# Shaping a minibinder against a DUF29 protein

Our target was a DUF29 domain-containing protein from Nostocales: MKSLAELIIESSLLLNQIDEHPDYKALLNKGYHPDLNLGDAQTALAYLLRELDPPSIPAPKIFEIEVSHE

Our starting point was a helical minibinder of 85 residues: NPTMAQLTKAERQQVRDRQRLQLAMELSVEIIALRRELRRIGTTASTETRIQIIRKIEFNRKQIPGIINDSPELQRQFEELARRL

Co-folded model of the target and the binder:
Amino acid sequence: MKSLAELIIESSLLLNQIDEHPDYKALLNKGYHPDLNLGDAQTALAYLLRELDPPSIPAPKIFEIEVSHE
Amino acid sequence: NPTMAQLTKAERQQVRDRQRLQLAMELSVEIIALRRELRRIGTTASTETRIQIIRKIEFNRKQIPGIINDSPELQRQFEELARRL
Repeated sequence: MKSLAELIIESSLLLNQIDEHPDYKALLNKGYHPDLNLGDAQTALAYLLRELDPPSIPAPKIFEIEVSHE
Repeated sequence: NPTMAQLTKAERQQVRDRQRLQLAMELSVEIIALRRELRRIGTTASTETRIQIIRKIEFNRKQIPGIINDSPELQRQFEELARRL
């Protein structure tokens, strides 16, 4: 059985393939513009992987002040 | 979240785009830190330790395109910020 980290990365790569697919690009050109898109799915997968395997050294947040002020 | 409920669709997209850019930059900074660690430990560390660091670098690199790739504006902003790293 593949590890959860491997499954997350494989899913992200499949989403990349969808994003590059000409039929998908044709839908975008016709006005397919959902509120939640493939980039949001990729972001969710990235956050899941970060929870599973947190970075050893926390990177300083570049926009931390703006986020905390919202 | 009451703040998000008050936003228009366009405003919610801007918040999400900002968060994506932040995430892509965090992944990039982590890649730089991991490459520095890989150089620091050199060949004195076990092969398994080196392989685990390389895999973390690969995971971070593979996630960035999908986070920003569907927006030319995000790609441009990411490239400008990444040059500063």

Let's get our bearings. The target offered an acidic patch around Asp35 and Asp40, a helical face running from Gln42 to Arg50, a neighboring helix bearing Ile9 and Asn16, and a largely nonpolar stretch from Pro55 to Phe63. The binder's first helix made most of the initial contacts, with its second helix alongside.

Every structure and binding outcome here came from computational prediction, and none was measured. Each design was made by mutating the best binder so far, the incumbent, and was compared with it.

## The charged contacts

We began with Lys56Tyr/Asp70Arg. Lys56, on the binder's second helix, had no regular partner, while Asp70, in a loop, hydrogen-bonded to target Asn37. With these mutations, the binder was predicted to hold the target far less firmly, and we kept the starting design. Tyr56 hydrogen-bonded to target Asp53. Arg70 traded the Asn37 bond for a salt bridge to target Asp19, but lay near the target's positive Lys25. New polar contacts evidently did not guarantee a gain, though neither mutation could be blamed alone.

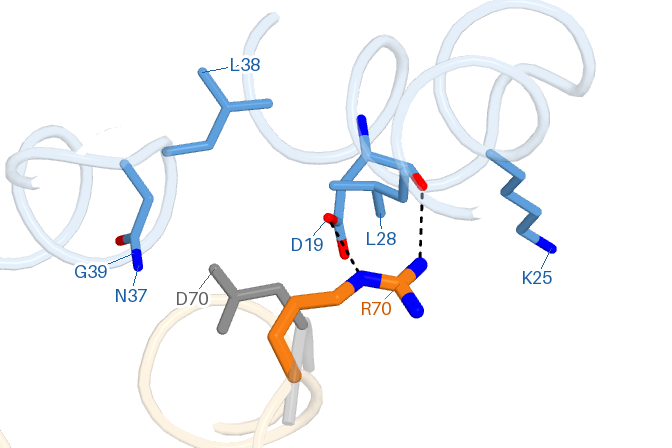
Asp70Arg is shown near target Asp19, Lys25, Leu28 and Asn37, with the old side chain gray, the new one orange and the target's residues blue. Dashes in these pictures mark polar contacts in a single prediction; a bond that most other predictions lack is treated as absent in the text.

Next came Arg20Asn/Leu27Gln, on the first helix. Arg20 had formed a salt bridge with target Asp40 and a hydrogen bond with Asn37, and Leu27 had grazed target Arg50. For this variant, binding was expected to fall sharply below the incumbent's. No reliable bound arrangement emerged. Short, neutral asparagine plausibly could not replace arginine at the acidic patch, but Gln27 may also have contributed.

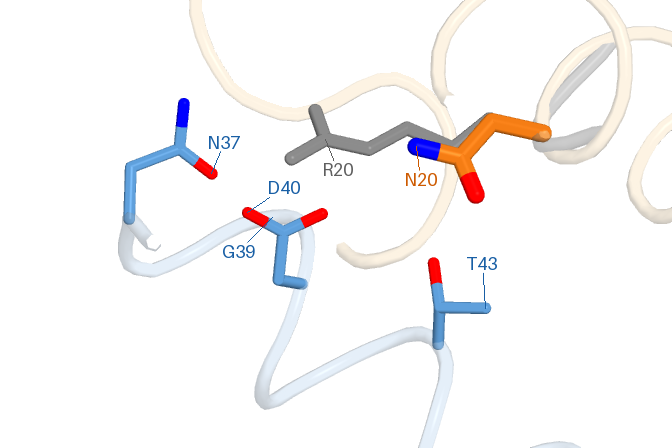
Arg20Asn is overlaid on the earlier design's pose, beside target Asn37, Gly39, Asp40 and Thr43.

Then we had Glu30Leu/Ile67Lys. Glu30 had paired with target Arg50 and rested on Pro55, while Ile67, on the second helix, lightly touched target Gln42 and Thr43. In this variant, predicted recognition of the target was much poorer. Again, the binder could not be placed with confidence, so we could not tell whether removing one charge or adding the other mattered more.

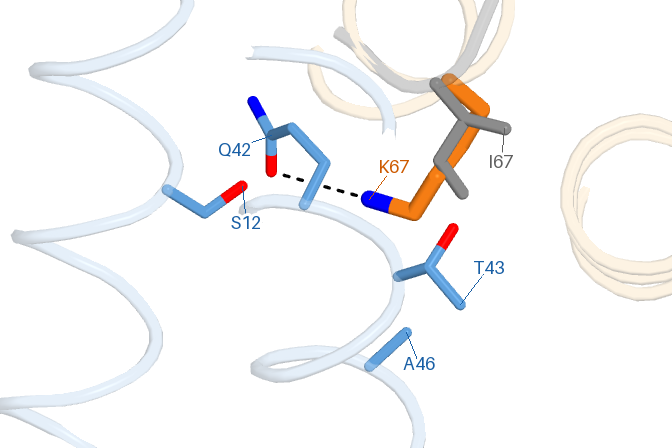
Ile67Lys appears with target Ser12, Gln42, Thr43 and Ala46.

## The second helix and the nonpolar stretch

Lys62Ser shortened a second-helix residue that had only brushed target Leu13 and Asn16. According to the model, it probably enhanced recognition, and this design became the incumbent. The backbone of Ser62 hydrogen-bonded to target Asn16, and binder Arg20 gained packing against target Thr43. Since the new bond came from the backbone, serine may have helped simply by making room.

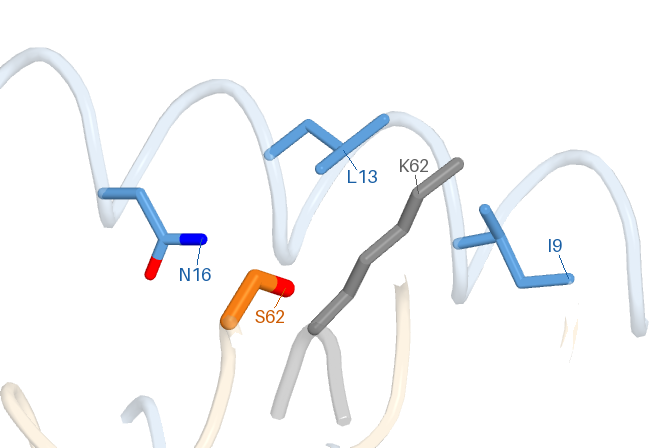
Lys62Ser is drawn beside target Ile9, Leu13 and Asn16.

On the same helix came Phe59Ile/Pro65Lys. Phe59 had lain against target Ile9, Ser12, Leu13 and Leu49, whereas Pro65 had no lasting contact. Introducing the pair gave us an improvement in predicted binding, and both were carried forward. The binder shifted, leaving Ile59 against target Ile9 alone, while binder Gln63 now hydrogen-bonded to target Ser12 and nestled against Gln42 and Ala46. A few first-helix contacts were lost. A smaller side chain at 59 may have let the helix settle differently, and replacing proline, which lacks a backbone amide hydrogen, may have steadied it.

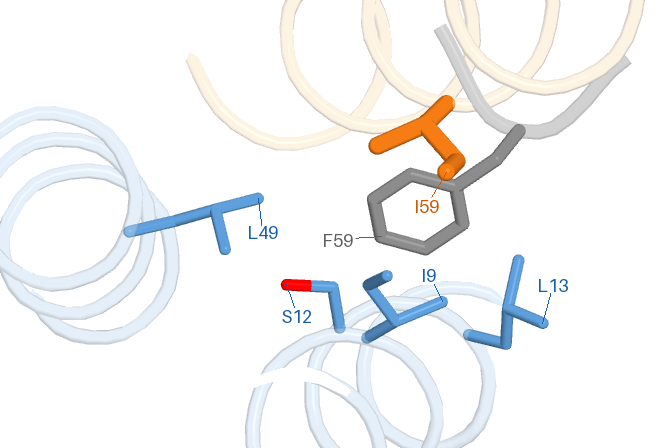
Phe59Ile is shown among target Ile9, Ser12, Leu13 and Leu49.

What about Met25Ile? By now this first-helix methionine had no consistent contact with the target. The variant's computed affinity seemed the same as the incumbent's, so it was not kept. Ile25 did reach target Ile62, but that nonpolar contact apparently added little.

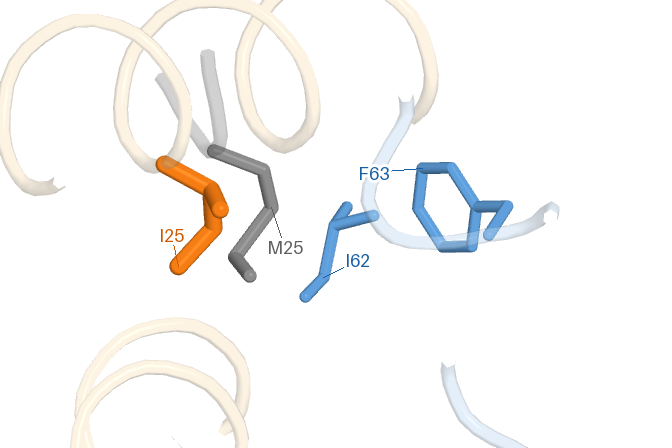
Met25Ile appears beside target Ile62 and Phe63.

Ser28Leu/Lys65Pro changed a first-helix serine with no regular partner and restored proline where lysine had skimmed target Glu20. With these mutations, the modelled binder held the target much less firmly. Neither new residue made a lasting contact, and binder Gln63 lost its hold on target Ser12 and Gln42. That fitted the idea that proline disturbed the second helix, although Leu28 could have shared the blame.

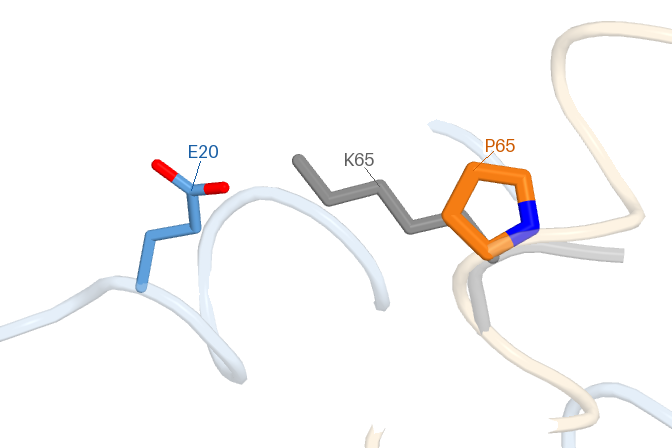
Lys65Pro is shown with target Glu20.

Val29Ala trimmed a first-helix side chain that sat against target Ala59 and Pro60. Once it was made, binding was expected to stay level, and the incumbent remained. Alanine kept the contact with target Ala59, suggesting that the one with Pro60 was dispensable here.

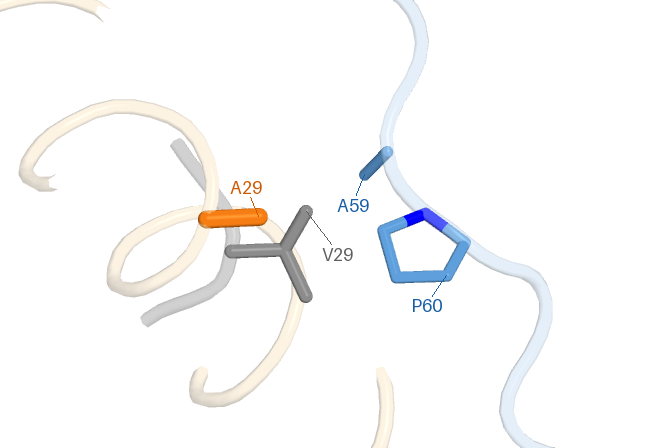
Val29Ala is drawn next to target Ala59 and Pro60.

## Around the target's helical face

Now consider Ile67Ala/Asp70Arg. Ile67 had packed against target Gln42 and Thr43, and Asp70 still bonded to target Asn37. In this variant, predicted recognition was intact but no better, so neither mutation was adopted. Ala67 made only glancing contacts, and Arg70 again paired with target Asp19 near Lys25. The binder's first helix gained some packing but lost the salt bridge from Arg20 to target Asp40, so gains and losses may have cancelled. Arginine at 70 was therefore tolerable in at least one setting.

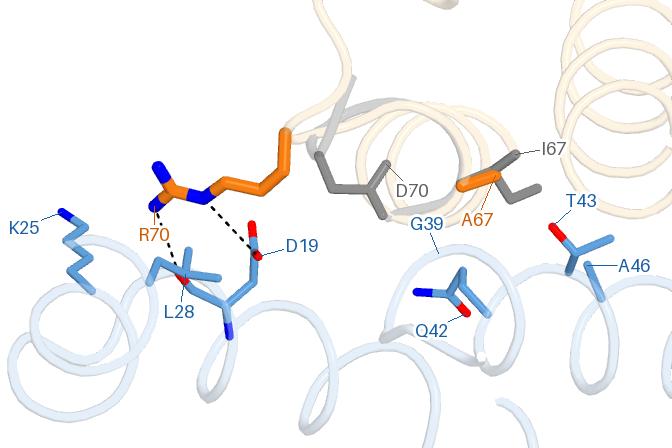
Ile67Ala/Asp70Arg appears with target Asp19, Lys25, Leu28, Gln42 and Thr43.

Arg18Phe/Gly66Asn altered two lightly engaged residues, with Arg18 near target Val67 and Gly66 near target Asn16, Gly39 and Gln42. Per the model, the pair probably impaired recognition severely. Yet Phe18 met target Ile62, and Asn66 packed against target Asn16 and hydrogen-bonded to Gln42. Binder Ala33 lost touch with target Ile57, but the contacts hardly explained so large a drop. Crowding where glycine had been was one possibility.

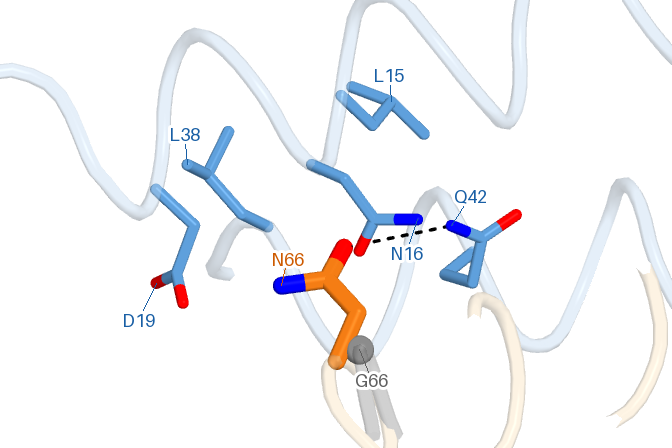
Gly66Asn is shown among target Leu15, Asn16, Asp19, Leu38 and Gln42.

Val29Ala/Glu30Asn changed the valine lying on target Ala59 and Pro60 together with the glutamate engaging target Arg50 and Pro55. Introducing both brought a decline in computed binding. Asn30 still touched target Pro55 and bonded to the backbone of Ser56, but the salt bridge was gone. The binder also shifted, and its Gln63 lost target Ser12, Gln42 and Ala46. Because Val29Ala alone had been neutral, suspicion fell on Glu30Asn or on the combination.

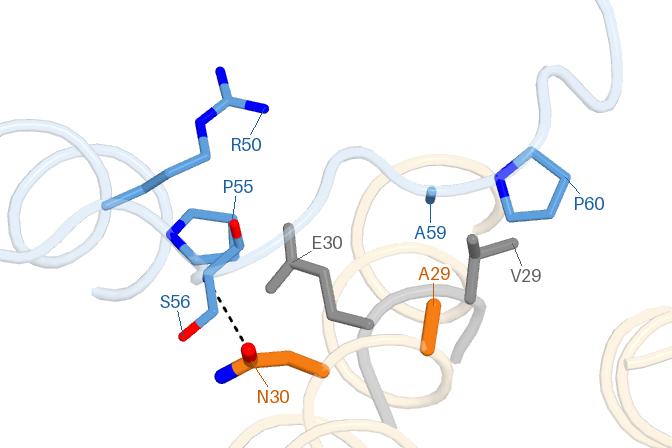
Val29Ala/Glu30Asn is drawn with target Arg50, Pro55, Ser56, Ala59 and Pro60.

Leu23Ile reshaped a first-helix residue resting on target Thr43, Tyr47 and Arg50. Its predicted affinity appeared to match the incumbent's, and leucine stayed. Ile23 lay against target Ala46, Tyr47 and Arg50, and binder Gln19 picked up contacts with that tyrosine, while binder Glu30 let go of target Arg50 and Pro55. Either aliphatic side chain seemed to suit this face.

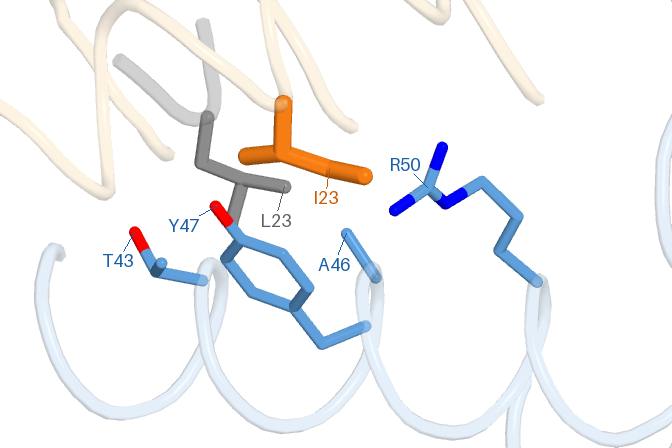
Leu23Ile appears against target Thr43, Ala46, Tyr47 and Arg50.

Next was Gln63Tyr/Arg84Leu. Gln63 had hydrogen-bonded to target Ser12 and touched Gln42 and Ala46, while Arg84, on the third helix, leaned on target Phe63. With this pair, the binder was predicted to grip the target far less firmly. Tyr63 packed against target Ser12, Leu45 and Ala46 without the hydrogen bond, and Leu84 found no regular partner. The first helix gained contacts with target Ile62 and Phe63 but lost Ile57, and binder Ser62 lost its backbone bond to target Asn16. The bulky ring may have disrupted a close polar fit, though its effect was not isolated.

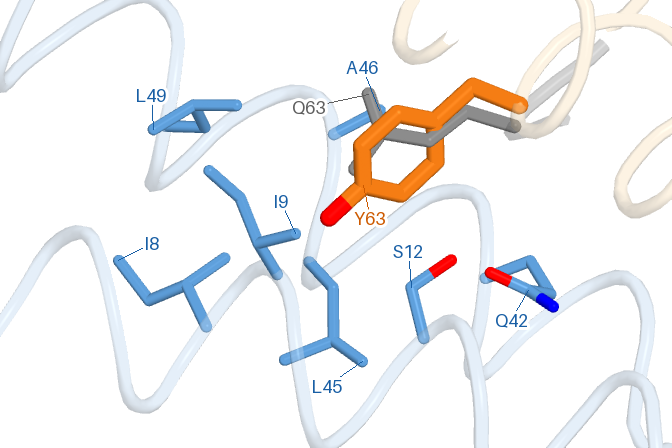
Gln63Tyr is shown near target Ser12, Gln42, Leu45 and Ala46.

## The first helix and the edges of the site

Asn1Ser/Met25Ile involved the binder's first residue and revisited position 25, neither of which steadily touched the target. For this variant, binding was expected to remain level with the incumbent's, and we moved on without it. Ser1 stayed unengaged, while Ile25 met target Ile62 and Phe63. Once more, extra packing there brought no evident benefit.

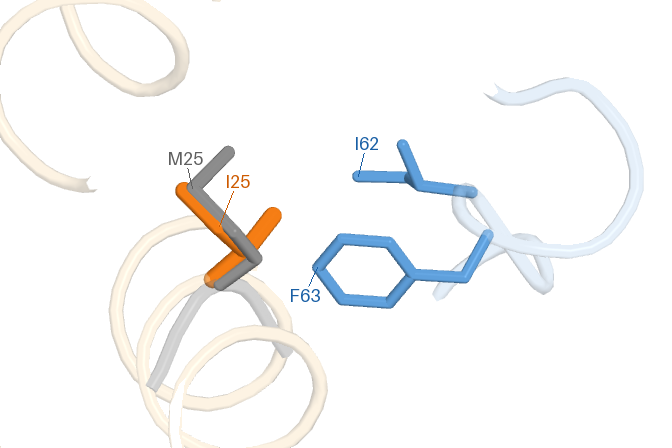
Met25Ile is drawn alongside target Ile62 and Phe63.

Leu27Met/Leu81Phe replaced a first-helix leucine that grazed target Arg50 and a third-helix leucine that grazed target Phe63. In this variant, modelled recognition was better, and it became the incumbent. Met27 settled against target Ala46, while Phe81 still only brushed target Phe63. Flexible methionine may have filled space above the small alanine, but Phe81 could also have helped, perhaps through packing within the binder.

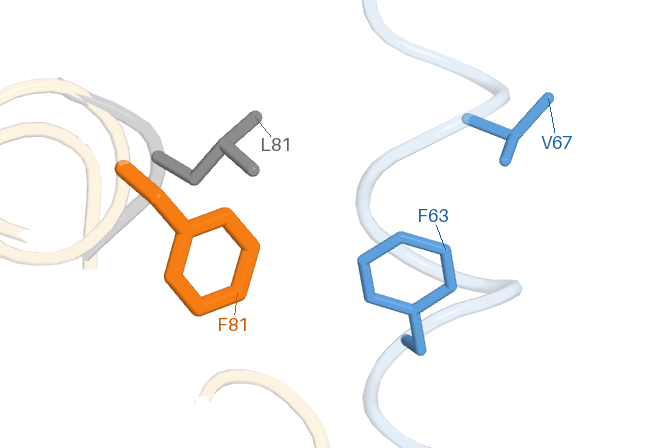
Leu81Phe appears near target Phe63 and Val67.

Arg20Leu took us back to the arginine that engaged target Asn37, Gly39 and Asp40. According to the model, it probably impaired recognition, so arginine stayed. Leu20 rested on target Thr43 but could supply neither the hydrogen bond nor the salt bridge. Binder Arg12 and Arg16 also lost their bridges to target Asp35. New ones, from binder Lys9 to target Asp35 and binder Lys56 to target Asp53, apparently did not compensate. This single mutation suggested that Arg20 helped organize the contacts across the acidic patch.

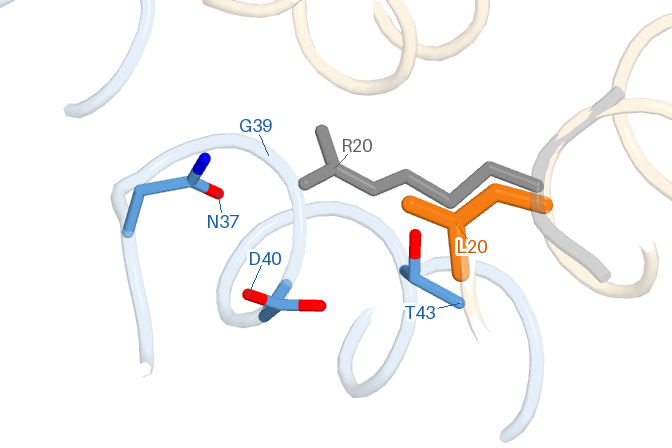
Arg20Leu is shown beside target Asn37, Gly39, Asp40 and Thr43.

Asn69Tyr enlarged a residue at the end of the second helix that had scarcely reached target Asp19. Introducing it produced no real shift in predicted binding, and it was not retained. Tyr69 bonded to the backbone of target Asp19 and lay against both that residue and Glu20. Such contacts may only have repaid the cost of displacing water from a polar surface.

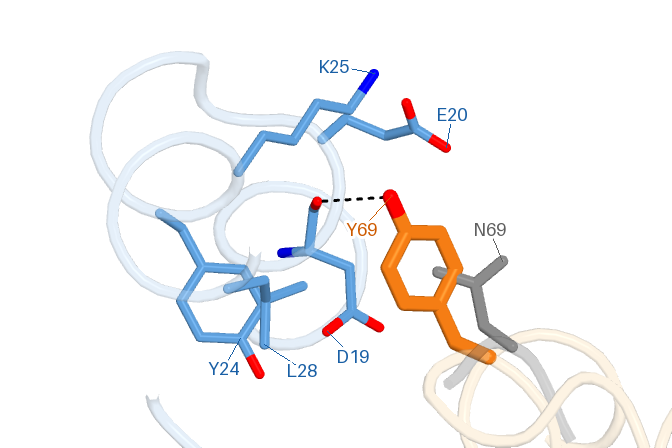
Asn69Tyr is drawn with target Asp19, Glu20, Tyr24, Lys25 and Leu28.

Gln19Glu put a negative charge on a first-helix residue that lightly touched target Tyr47. The variant's computed affinity was seemingly unchanged, and the incumbent stood. Glu19 made the same faint contact, presumably too peripheral for its charge to matter.

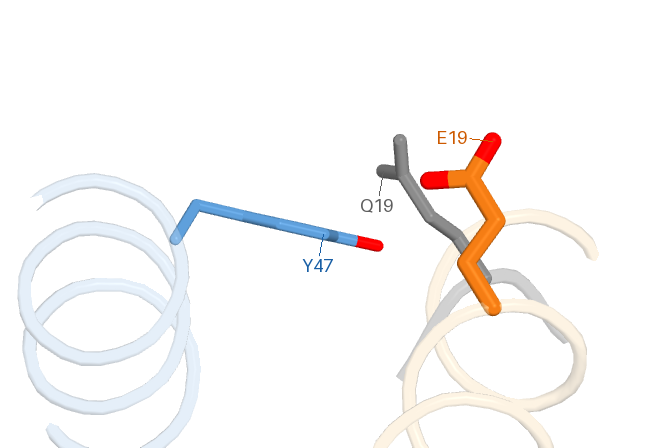
Gln19Glu appears next to target Tyr47.

Glu30Asn, now on its own, replaced the glutamate that paired with target Arg50 and rested on Pro55. With this mutation, the binder was predicted to hold the target about as firmly, leaving the incumbent in place. Asn30 merely skimmed target Pro55, while binder Lys56 gained a salt bridge to target Asp53 and binder Gln22 met target Ile62, perhaps compensating. The earlier decline with Val29Ala/Glu30Asn thus seemed to depend on the pairing or on the surrounding sequence.

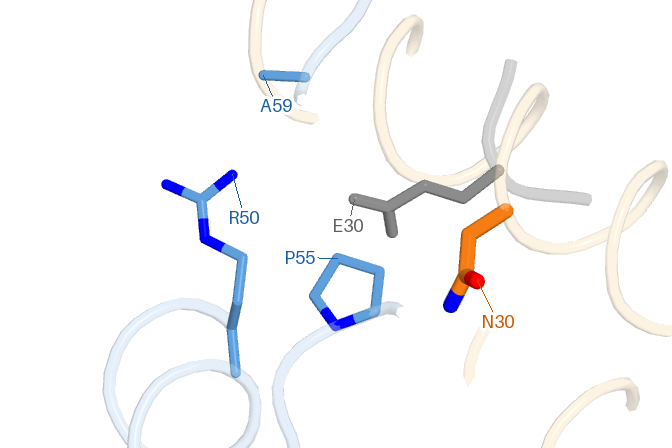
Glu30Asn is shown with target Arg50, Pro55 and Ala59.

## The interface as a whole

The best design carried Leu27Met/Phe59Ile/Lys62Ser/Pro65Lys/Leu81Phe, and its predicted binding was far better than that of the start.

Its sequence was: NPTMAQLTKAERQQVRDRQRLQLAMEMSVEIIALRRELRRIGTTASTETRIQIIRKIEINRSQIKGIINDSPELQRQFEEFARRL

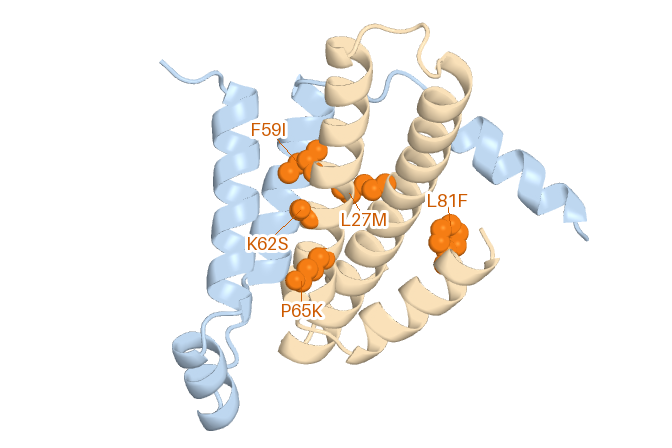
The whole final complex is shown with the target pale blue, the binder pale orange and the side chains that differ from the start as orange spheres.

So what did this target want? At its acidic patch, the predictions favored long, positive side chains: binder Lys9, Arg12, Arg16 and Arg20, gathered around target Asp35 and Asp40. Of these, only position 20 was tested directly. Along the target's helical face, they favored nonpolar residues, with leucine or isoleucine at binder position 23 and methionine at 27, the latter introduced together with Phe81. Binder Glu26 and Glu30 paired with target Arg50, although asparagine could stand in at 30 in the best design. Binder Val29 and Ala33 provided compact contacts with the nonpolar stretch.

On the binder's second helix, the predictions favored a small serine at 62, a hydrogen-bonding glutamine at 63, and Ile59 together with Lys65, which ended up in a salt bridge with target Glu20.

They argued against removing the charge at binder position 20 and, less certainly because those mutations came in pairs, against proline at 65, larger residues at 63 or 66, and lysine at 67. Extra contacts at the edges earned little. The predictions favored a binder that kept its hold on the acidic patch and left its second helix room to fit.